# Building a Nanobody Interface on a Bacterial N-Acetyltransferase

The target is an N-acetyltransferase from Bacteria, and the binder is a nanobody. Each chain is numbered sequentially as shown.

Target sequence: MPDPIPLPPPPTIRPATPSDIPSITRIYNEGIADRVATLETEARTESERAAWLAGRGPRHPVLVAERAGAVVGWASLNPFNPRPAYDHVADLSVYVGREARGGGVGSALLATLVGEGRRLAYHKLVLAAFPTNAAGLRLYRRFGFREVGVYEEQGLLDGRWVDVIVMERLLGGRTATEEPGG

Starting binder sequence: QVQLQESGGGLVQPGGSLRLSCAASGDTSNVYRVGWYRQAPGHQRELVAVKENYRPPEYTESVKGRFTISRDNARKMVYLQMNSLKPEDTAVYYCNANVVNRIGLGDGDYAYWGQGTQVTVSS

A model of the two together, with the target as the first chain:
Amino acid sequence: MPDPIPLPPPPTIRPATPSDIPSITRIYNEGIADRVATLETEARTESERAAWLAGRGPRHPVLVAERAGAVVGWASLNPFNPRPAYDHVADLSVYVGREARGGGVGSALLATLVGEGRRLAYHKLVLAAFPTNAAGLRLYRRFGFREVGVYEEQGLLDGRWVDVIVMERLLGGRTATEEPGG
Amino acid sequence: QVQLQESGGGLVQPGGSLRLSCAASGDTSNVYRVGWYRQAPGHQRELVAVKENYRPPEYTESVKGRFTISRDNARKMVYLQMNSLKPEDTAVYYCNANVVNRIGLGDGDYAYWGQGTQVTVSS
Repeated sequence: MPDPIPLPPPPTIRPATPSDIPSITRIYNEGIADRVATLETEARTESERAAWLAGRGPRHPVLVAERAGAVVGWASLNPFNPRPAYDHVADLSVYVGREARGGGVGSALLATLVGEGRRLAYHKLVLAAFPTNAAGLRLYRRFGFREVGVYEEQGLLDGRWVDVIVMERLLGGRTATEEPGG
Repeated sequence: QVQLQESGGGLVQPGGSLRLSCAASGDTSNVYRVGWYRQAPGHQRELVAVKENYRPPEYTESVKGRFTISRDNARKMVYLQMNSLKPEDTAVYYCNANVVNRIGLGDGDYAYWGQGTQVTVSS
């Protein structure tokens, strides 16, 4: 009978700083190259990721997962739609470095992102995933995200049509002062 | 893609005024946040003013009441009116625009920056 595999120690989750840009960029580009989490097809530069991080406001935090002095993953709450009716919705991203996948990093990042979503008074978090990302889908389901539906053949990636699964989780209400005047 | 070009910087005496302009080109329809940042030599870039869609502008404390950010979507322009200028306002000023282009996957948001315009306040 197999013994349980010991879990690695949990990572430390903290806000990203500009010194994290090399690791954020590397991990993002691993996700692009692996075709697991994004329809982006071209590697991003550190300059682009630095510009992206520098433009983020307090309602769209970026977090890193640190383990043994190294950044091993990152996650963010993202703008969903600029119209005021959507102020209560955030999109999310979770990226885990290749060598750290399957070790609880995604869970730690997602747990903290959900907490940030509640703290910032978001009503709902949304995400999209490829159907082939079974590990990601299991993670999101464990954290209470439900599948809303599938956009069939929504993207063209490496000459193939790909489906996109949309998932959501309700977190609670916004304060009345954040609702549009109605 | 959005490209940003600042103008209107220069040399001004304390107490003077300048109006910075930022011309945007490309697809600006999904820009939800515009801002002005500044960087003095030996300092990190800092937020000066930001305007998000459907929200009031926000300013760093040292410029409140003196600076005004505005946006003209029809002309694709972002402005920073700078009044009552002080020597500590001396910096390179950068225009910023953030966009969101989500179609179901969570990496369609980008930030764009201009090249900067020098503002110098000295007697």

The structures and outcomes below are computed, not measured: they are likely but unverified predictions from a structural model.

## CDR2 and the Tip of CDR3

Trial 1 made two changes to the starting sequence: Y54→G in CDR2 and G104→L in CDR3. Their combined effect on binding was predicted to be positive. Binder Y54 had lain against target R83 and P84, and G54 kept only a slight contact with P84. Binder G104 had made only marginal contacts, whereas L104 rested on target A128, Y151, Q154 and V164. The gain may come from this added nonpolar surface, although the whole binder also shifted and the two changes were not separated. Both were carried forward into the parent sequence.

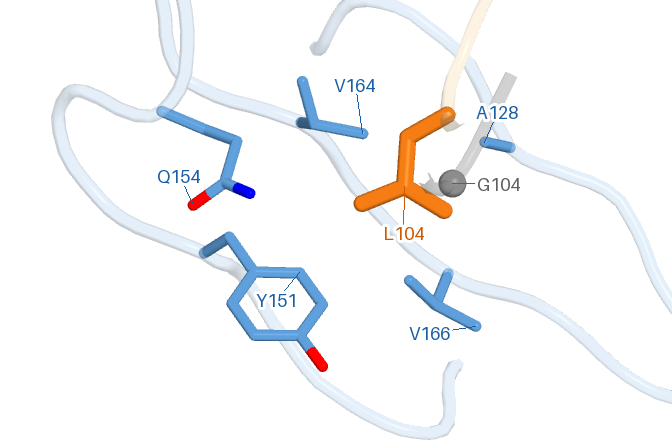
Binder G104→L, with the old side chain in gray, the new one in orange and target residues A128, Y151, Q154, V164 and V166 in blue. Dashes in these pictures mark polar contacts in a single prediction; only those that persist from model to model count as bonds in the text.

Trial 2 changed S29→G in CDR1, and G106→E and D107→I in CDR3. Together they were predicted to weaken binding, so the parent sequence stayed as it was. Binder D107 had formed salt bridges with target R44 and R49 and a hydrogen bond with Y28, though it also sat near the acidic E40 and E48. I107 lay against S93 and Y95 instead. A likely reason is that isoleucine's side chain cannot form hydrogen bonds or salt bridges. Residue 29 had no steady contact before or after, and E106 made only slight ones. A new salt bridge from binder R102 to target D91 did not offset the loss.

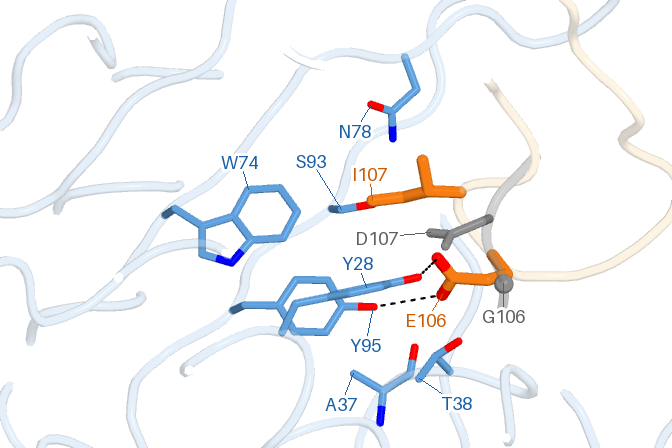
Binder D107→I and G106→E, near target residues Y28, A37, T38, W74, N78, S93 and Y95.

Trial 3 changed R55→E in CDR2, and V100→W and G106→L in CDR3. In this variant, recognition of the target was predicted to be far poorer, and the parent sequence was kept. Binder R55 had paired with target D87 while lying close to the like-charged R59. Binder V100 had nestled against P79, N81 and P82, and G106 had made only slight contacts. The model could not place the variant reliably, so its new contacts are unknown. One plausible factor is that E55 would bring a negative charge towards D87, but the three changes were not tested apart.

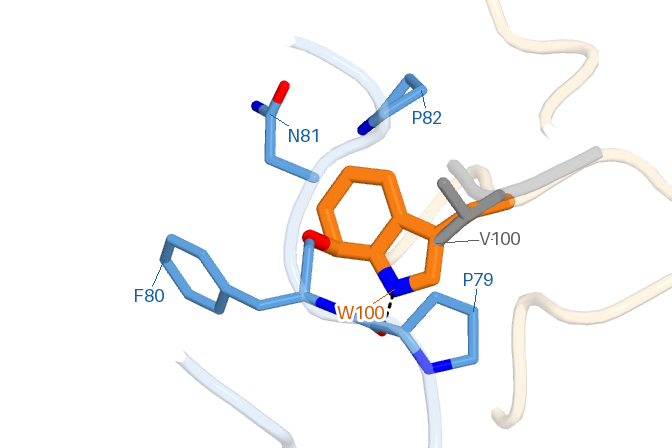
Binder V100→W, near target residues P79, F80, N81 and P82.

## Polar Contacts Along CDR3

Trial 4 changed V31→I in CDR1, and D107→T and D109→T in CDR3. The predicted effect on binding was positive, and all three changes joined the parent sequence. T107 gave up the salt bridges of D107 but lay against target F80 and D91 and hydrogen-bonded to D91. T109 lost the salt bridge of D109 with R56 yet kept hydrogen bonds to W52 and R56, and its backbone bonded to R49 and W52. Residue 31 only grazed P82 in both versions. Threonine may suit position 107 because it is neutral, which eases repulsion from nearby acids, yet can still hydrogen-bond, as isoleucine could not.

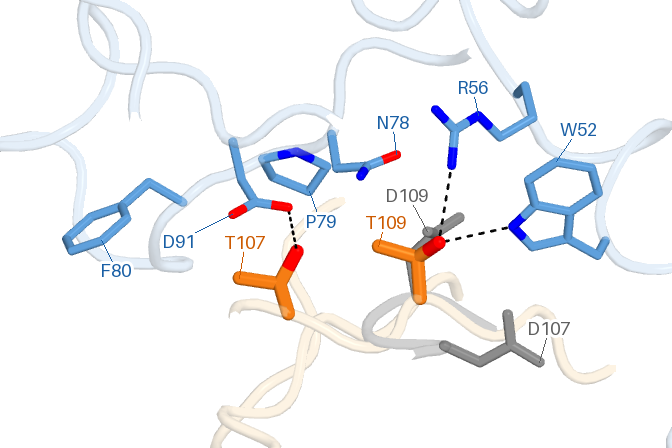
Binder D107→T and D109→T, near target residues W52, R56, N78, P79, F80 and D91.

Trial 5 changed R33→Y in CDR1 and A111→I in CDR3. The pair was predicted to weaken binding greatly, and the parent sequence was unchanged. The side chain of binder R33 had hydrogen-bonded to the backbone of target G55, and A111 had rested on W52. No dependable placement emerged for the variant. The larger isoleucine may have crowded W52, but the cause cannot be assigned to either change.

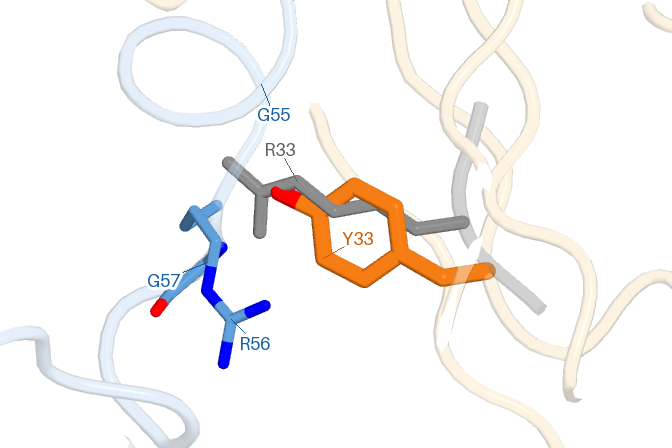
Binder R33→Y, near target residues G55, R56 and G57.

## The Nonpolar Contacts of CDR3

Trial 6 changed I31→L in CDR1, and R102→G and L105→W in CDR3. In this variant, recognition of the target was predicted to be far poorer, and the parent sequence was retained. Binder L105 had been surrounded by target A37, T38, L39, A128, A129, F130 and V164, while I31 and R102 had made only slight contacts. The variant could not be placed with confidence. Tryptophan is much bulkier than leucine and may not fit among so many neighbours.

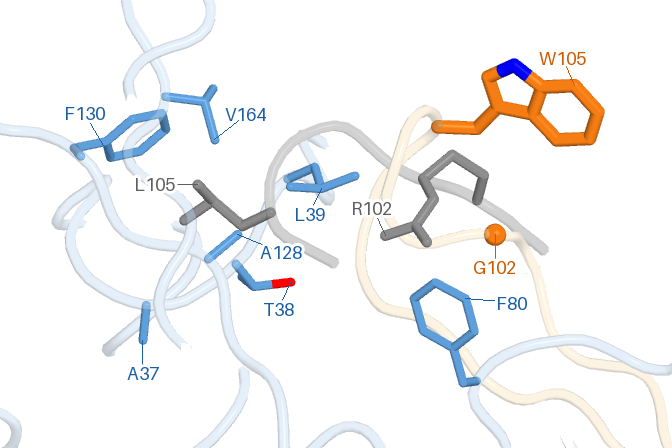
Binder L105→W and R102→G, near target residues A37, T38, L39, F80, A128, F130 and V164.

Trial 7 changed L104→P and T107→D, both in CDR3. The predicted effect on binding was strongly negative, and the parent sequence stood. Binder L104 had lain against target F130, Q154, G155 and V164; P104 made only fleeting contacts with L39, A128 and V164. D107 formed a salt bridge with R49 but lost the contacts of T107 with F80 and D91. The lost nonpolar packing at position 104 is a likely contributor, though the return to aspartate may also have mattered.

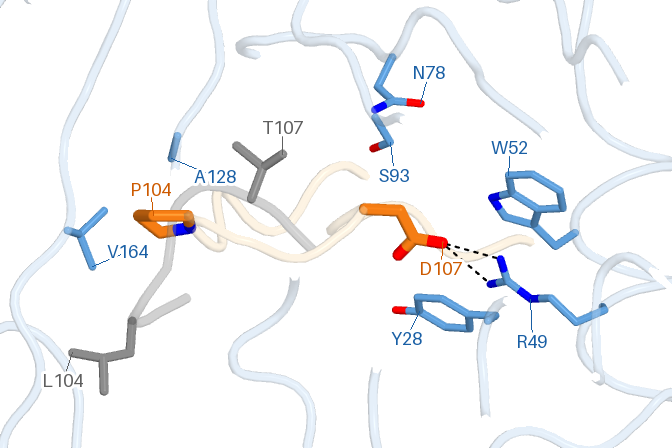
Binder T107→D and L104→P, near target residues Y28, R49, W52, N78, S93, A128 and V164.

Trial 8 changed P57→T in CDR2, and V99→T and N101→E in CDR3. Together they were predicted to improve binding, and they entered the parent sequence. None of the three residues had a steady contact with the target before or after. Elsewhere, binder I103 and L105 lost their packing against L39, and Y110 lost its packing against E40. The contacts therefore do not explain the gain.

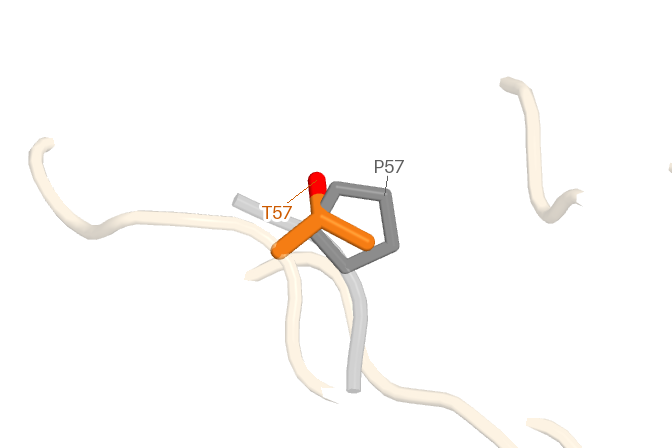
Binder P57→T, with no target residue close enough to be drawn.

Trial 9 changed E52→D in CDR2 and L105→Y in CDR3. In this variant, recognition of the target was predicted to be far poorer, and the parent sequence stayed in place. Binder E52 had sat near the like-charged target D87, and L105 had packed among A37, T38, A128, A129, F130 and V164. The model gave no trustworthy placement. Tyrosine's larger, partly polar side chain may suit these mainly nonpolar surroundings poorly.

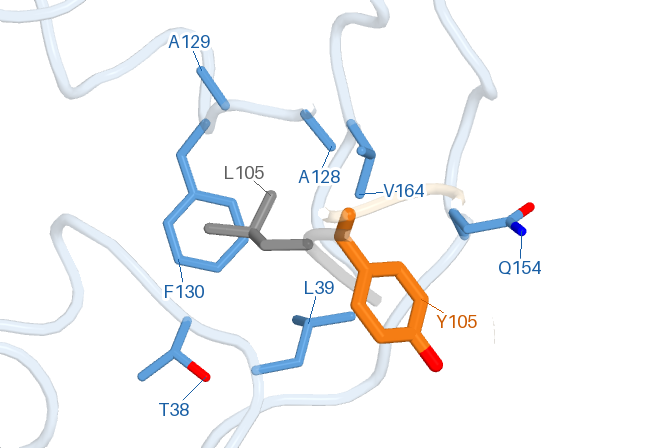
Binder L105→Y, near target residues T38, L39, A128, A129, F130, Q154 and V164.

Trial 10 changed R33→L in CDR1 and L105→D in CDR3. The predicted effect on binding was strongly negative, leaving the parent sequence unaltered. Binder R33 by now made only slight contacts with target G55 and G57, while L105 kept its broad nonpolar packing. The variant had no reliable placement. A charged aspartate is probably costly beside A128, F130 and V164.

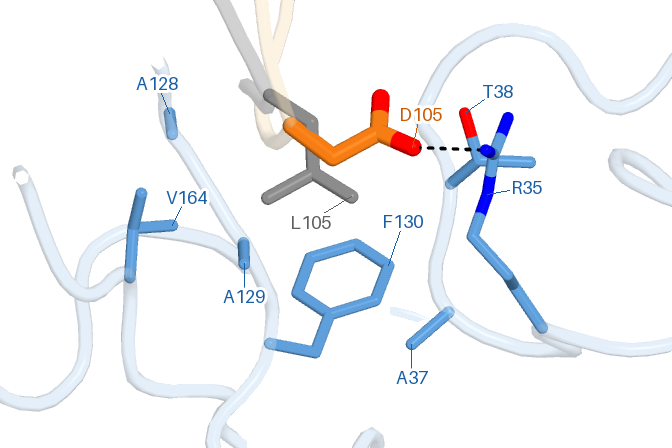
Binder L105→D, near target residues R35, A37, T38, A128, A129, F130 and V164.

Trial 11 changed S29→D and N30→D in CDR1, and L105→A in CDR3. The set was predicted to weaken binding greatly, and the parent sequence was kept. Residues 29 and 30 touched target P82 only lightly in both versions. A105, by contrast, packed against F130 alone. Alanine is probably too small to replace leucine's contacts.

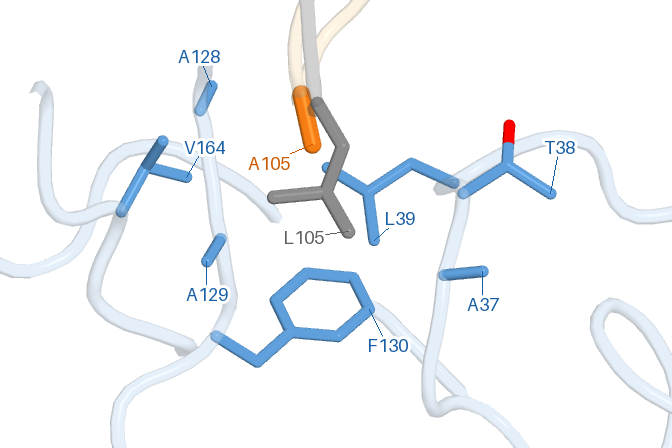
Binder L105→A, near target residues A37, T38, L39, A128, A129, F130 and V164.

## CDR2, CDR1 and CDR3 Together

Trial 12 changed G54→I in CDR2 and I103→V in CDR3. In this variant, recognition of the target was predicted to be far poorer, so the parent sequence remained. I54 gained packing against target P84, and neighbouring binder N53 gained contacts with P84 and D87. V103 lost the slight contacts I103 had made with T38 and E40. Binder R55, however, lost its salt bridge with D87, which may account for part of the decline.

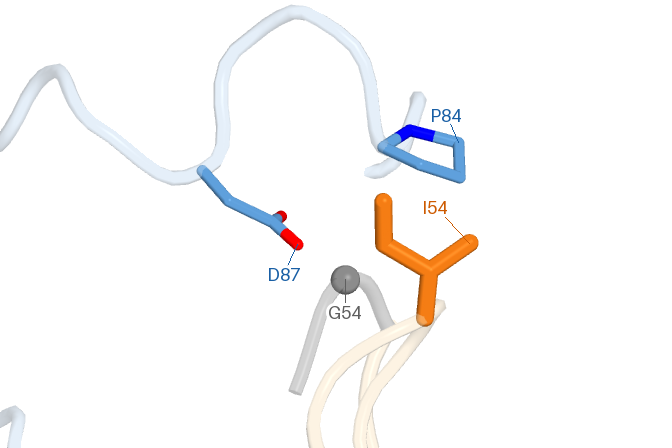
Binder G54→I, near target residues P84 and D87.

Trial 13 changed S29→N and Y32→D, both in CDR1. The predicted effect on binding was strongly negative, and the parent sequence did not change. Binder Y32 had lain against target H60, P79 and P82, while S29 had only brushed P82. No confident placement was found. Aspartate has no aromatic ring to cover these residues, a likely handicap.

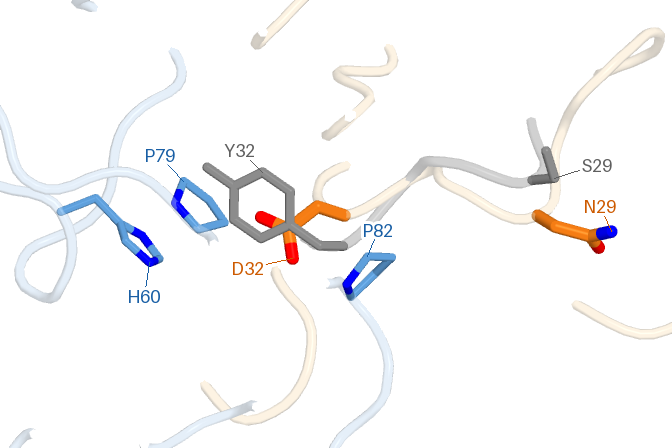
Binder Y32→D and S29→N, near target residues H60, P79 and P82.

Trial 14 changed R55→Y in CDR2, and I103→T and L105→M in CDR3. Together they were predicted to weaken binding greatly, and the parent sequence was retained. M105 kept most of the packing of L105, but Y55 touched only target R59. Being neutral, tyrosine could not replace the salt bridge of R55 with D87, a plausible reason for the drop. T103 lost slight contacts, and binder Y110 lost its hydrogen bond to E40.

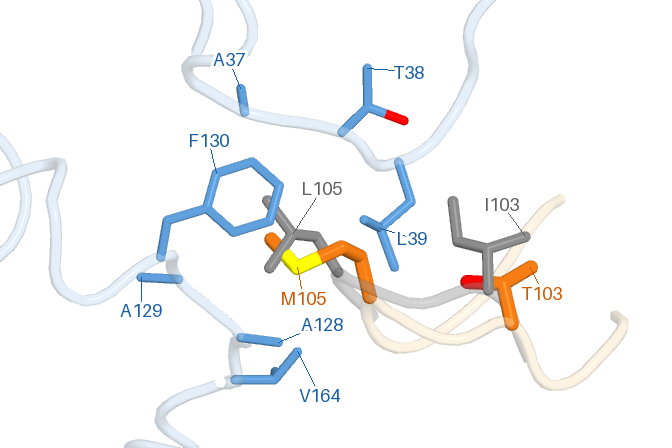
Binder L105→M and I103→T, near target residues A37, T38, L39, A128, A129, F130 and V164.

Trial 15 changed L104→Y, L105→N and T109→L, all in CDR3. In this variant, recognition of the target was predicted to be far poorer, and the parent sequence was not replaced. Binder L104 had packed against target L39, Q154, G155 and V164, L105 against its usual nonpolar neighbours, and T109 had hydrogen-bonded to W52 and R56. The model could not settle on a placement. Polar asparagine among nonpolar residues is one likely problem.

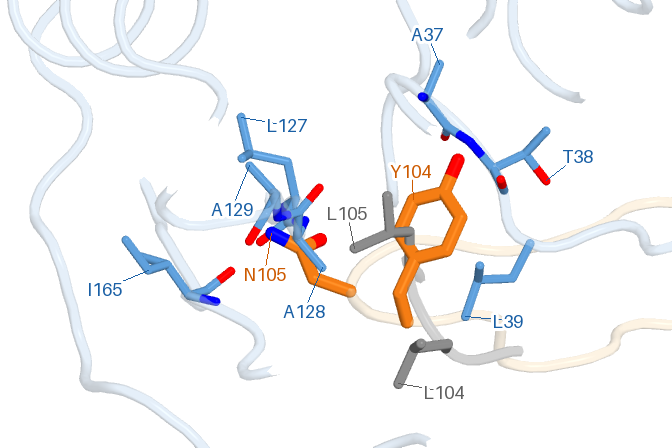
Binder L105→N and L104→Y, near target residues A37, T38, L39, L127, A128, A129 and I165.

## The Final Interface

The best design overall was the parent sequence established in trial 8. It was predicted to bind far better than the starting sequence, with moderate confidence in its modelled interface.

Final binder sequence: QVQLQESGGGLVQPGGSLRLSCAASGDTSNIYRVGWYRQAPGHQRELVAVKENGRPTEYTESVKGRFTISRDNARKMVYLQMNSLKPEDTAVYYCNANTVERILLGTGTYAYWGQGTQVTVSS

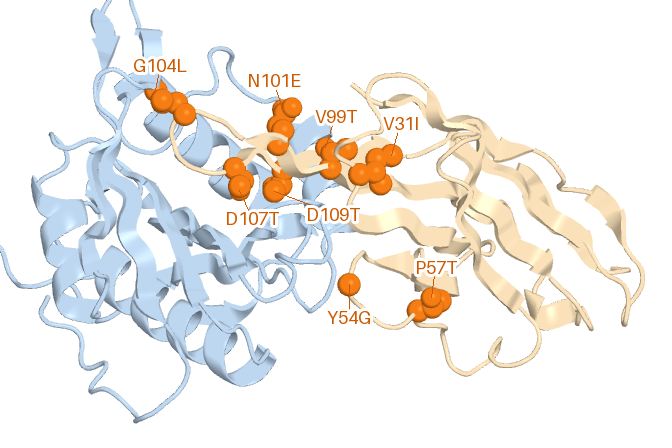
The whole final complex, with the target in pale blue, the binder in pale orange and the side chains that differ from the start as orange spheres.

## What This Target Wants from a Binder

The predictions favor a nonpolar centre in CDR3. Binder position 105 calls for leucine among target A37, T38, A128, A129, F130 and V164. Larger, smaller, polar and charged replacements all appeared in much poorer variants, though always with other changes; methionine kept most of the packing, so its own effect is unclear. Position 104 also favors leucine, while proline and tyrosine featured in failed combinations.

Around this centre, the predictions favor neutral side chains that can hydrogen-bond: threonine at 107, facing target D91, and at 109, facing W52 and R56. In CDR2, arginine at 55 suits D87, and every variant that lost it or its salt bridge fared far worse. Tyrosine at 32 covers H60, P79 and P82, valine at 100 fits beside P79, N81 and P82, and small alanine at 111 sits against W52. Support for these three is weaker, since each was changed only once and in company.

The predictions advise against charge or excess bulk at 105, a negative charge at 55, and a purely nonpolar side chain at 107. The gain from the changes at 57, 99 and 101 is a reminder that contacts alone do not explain every result.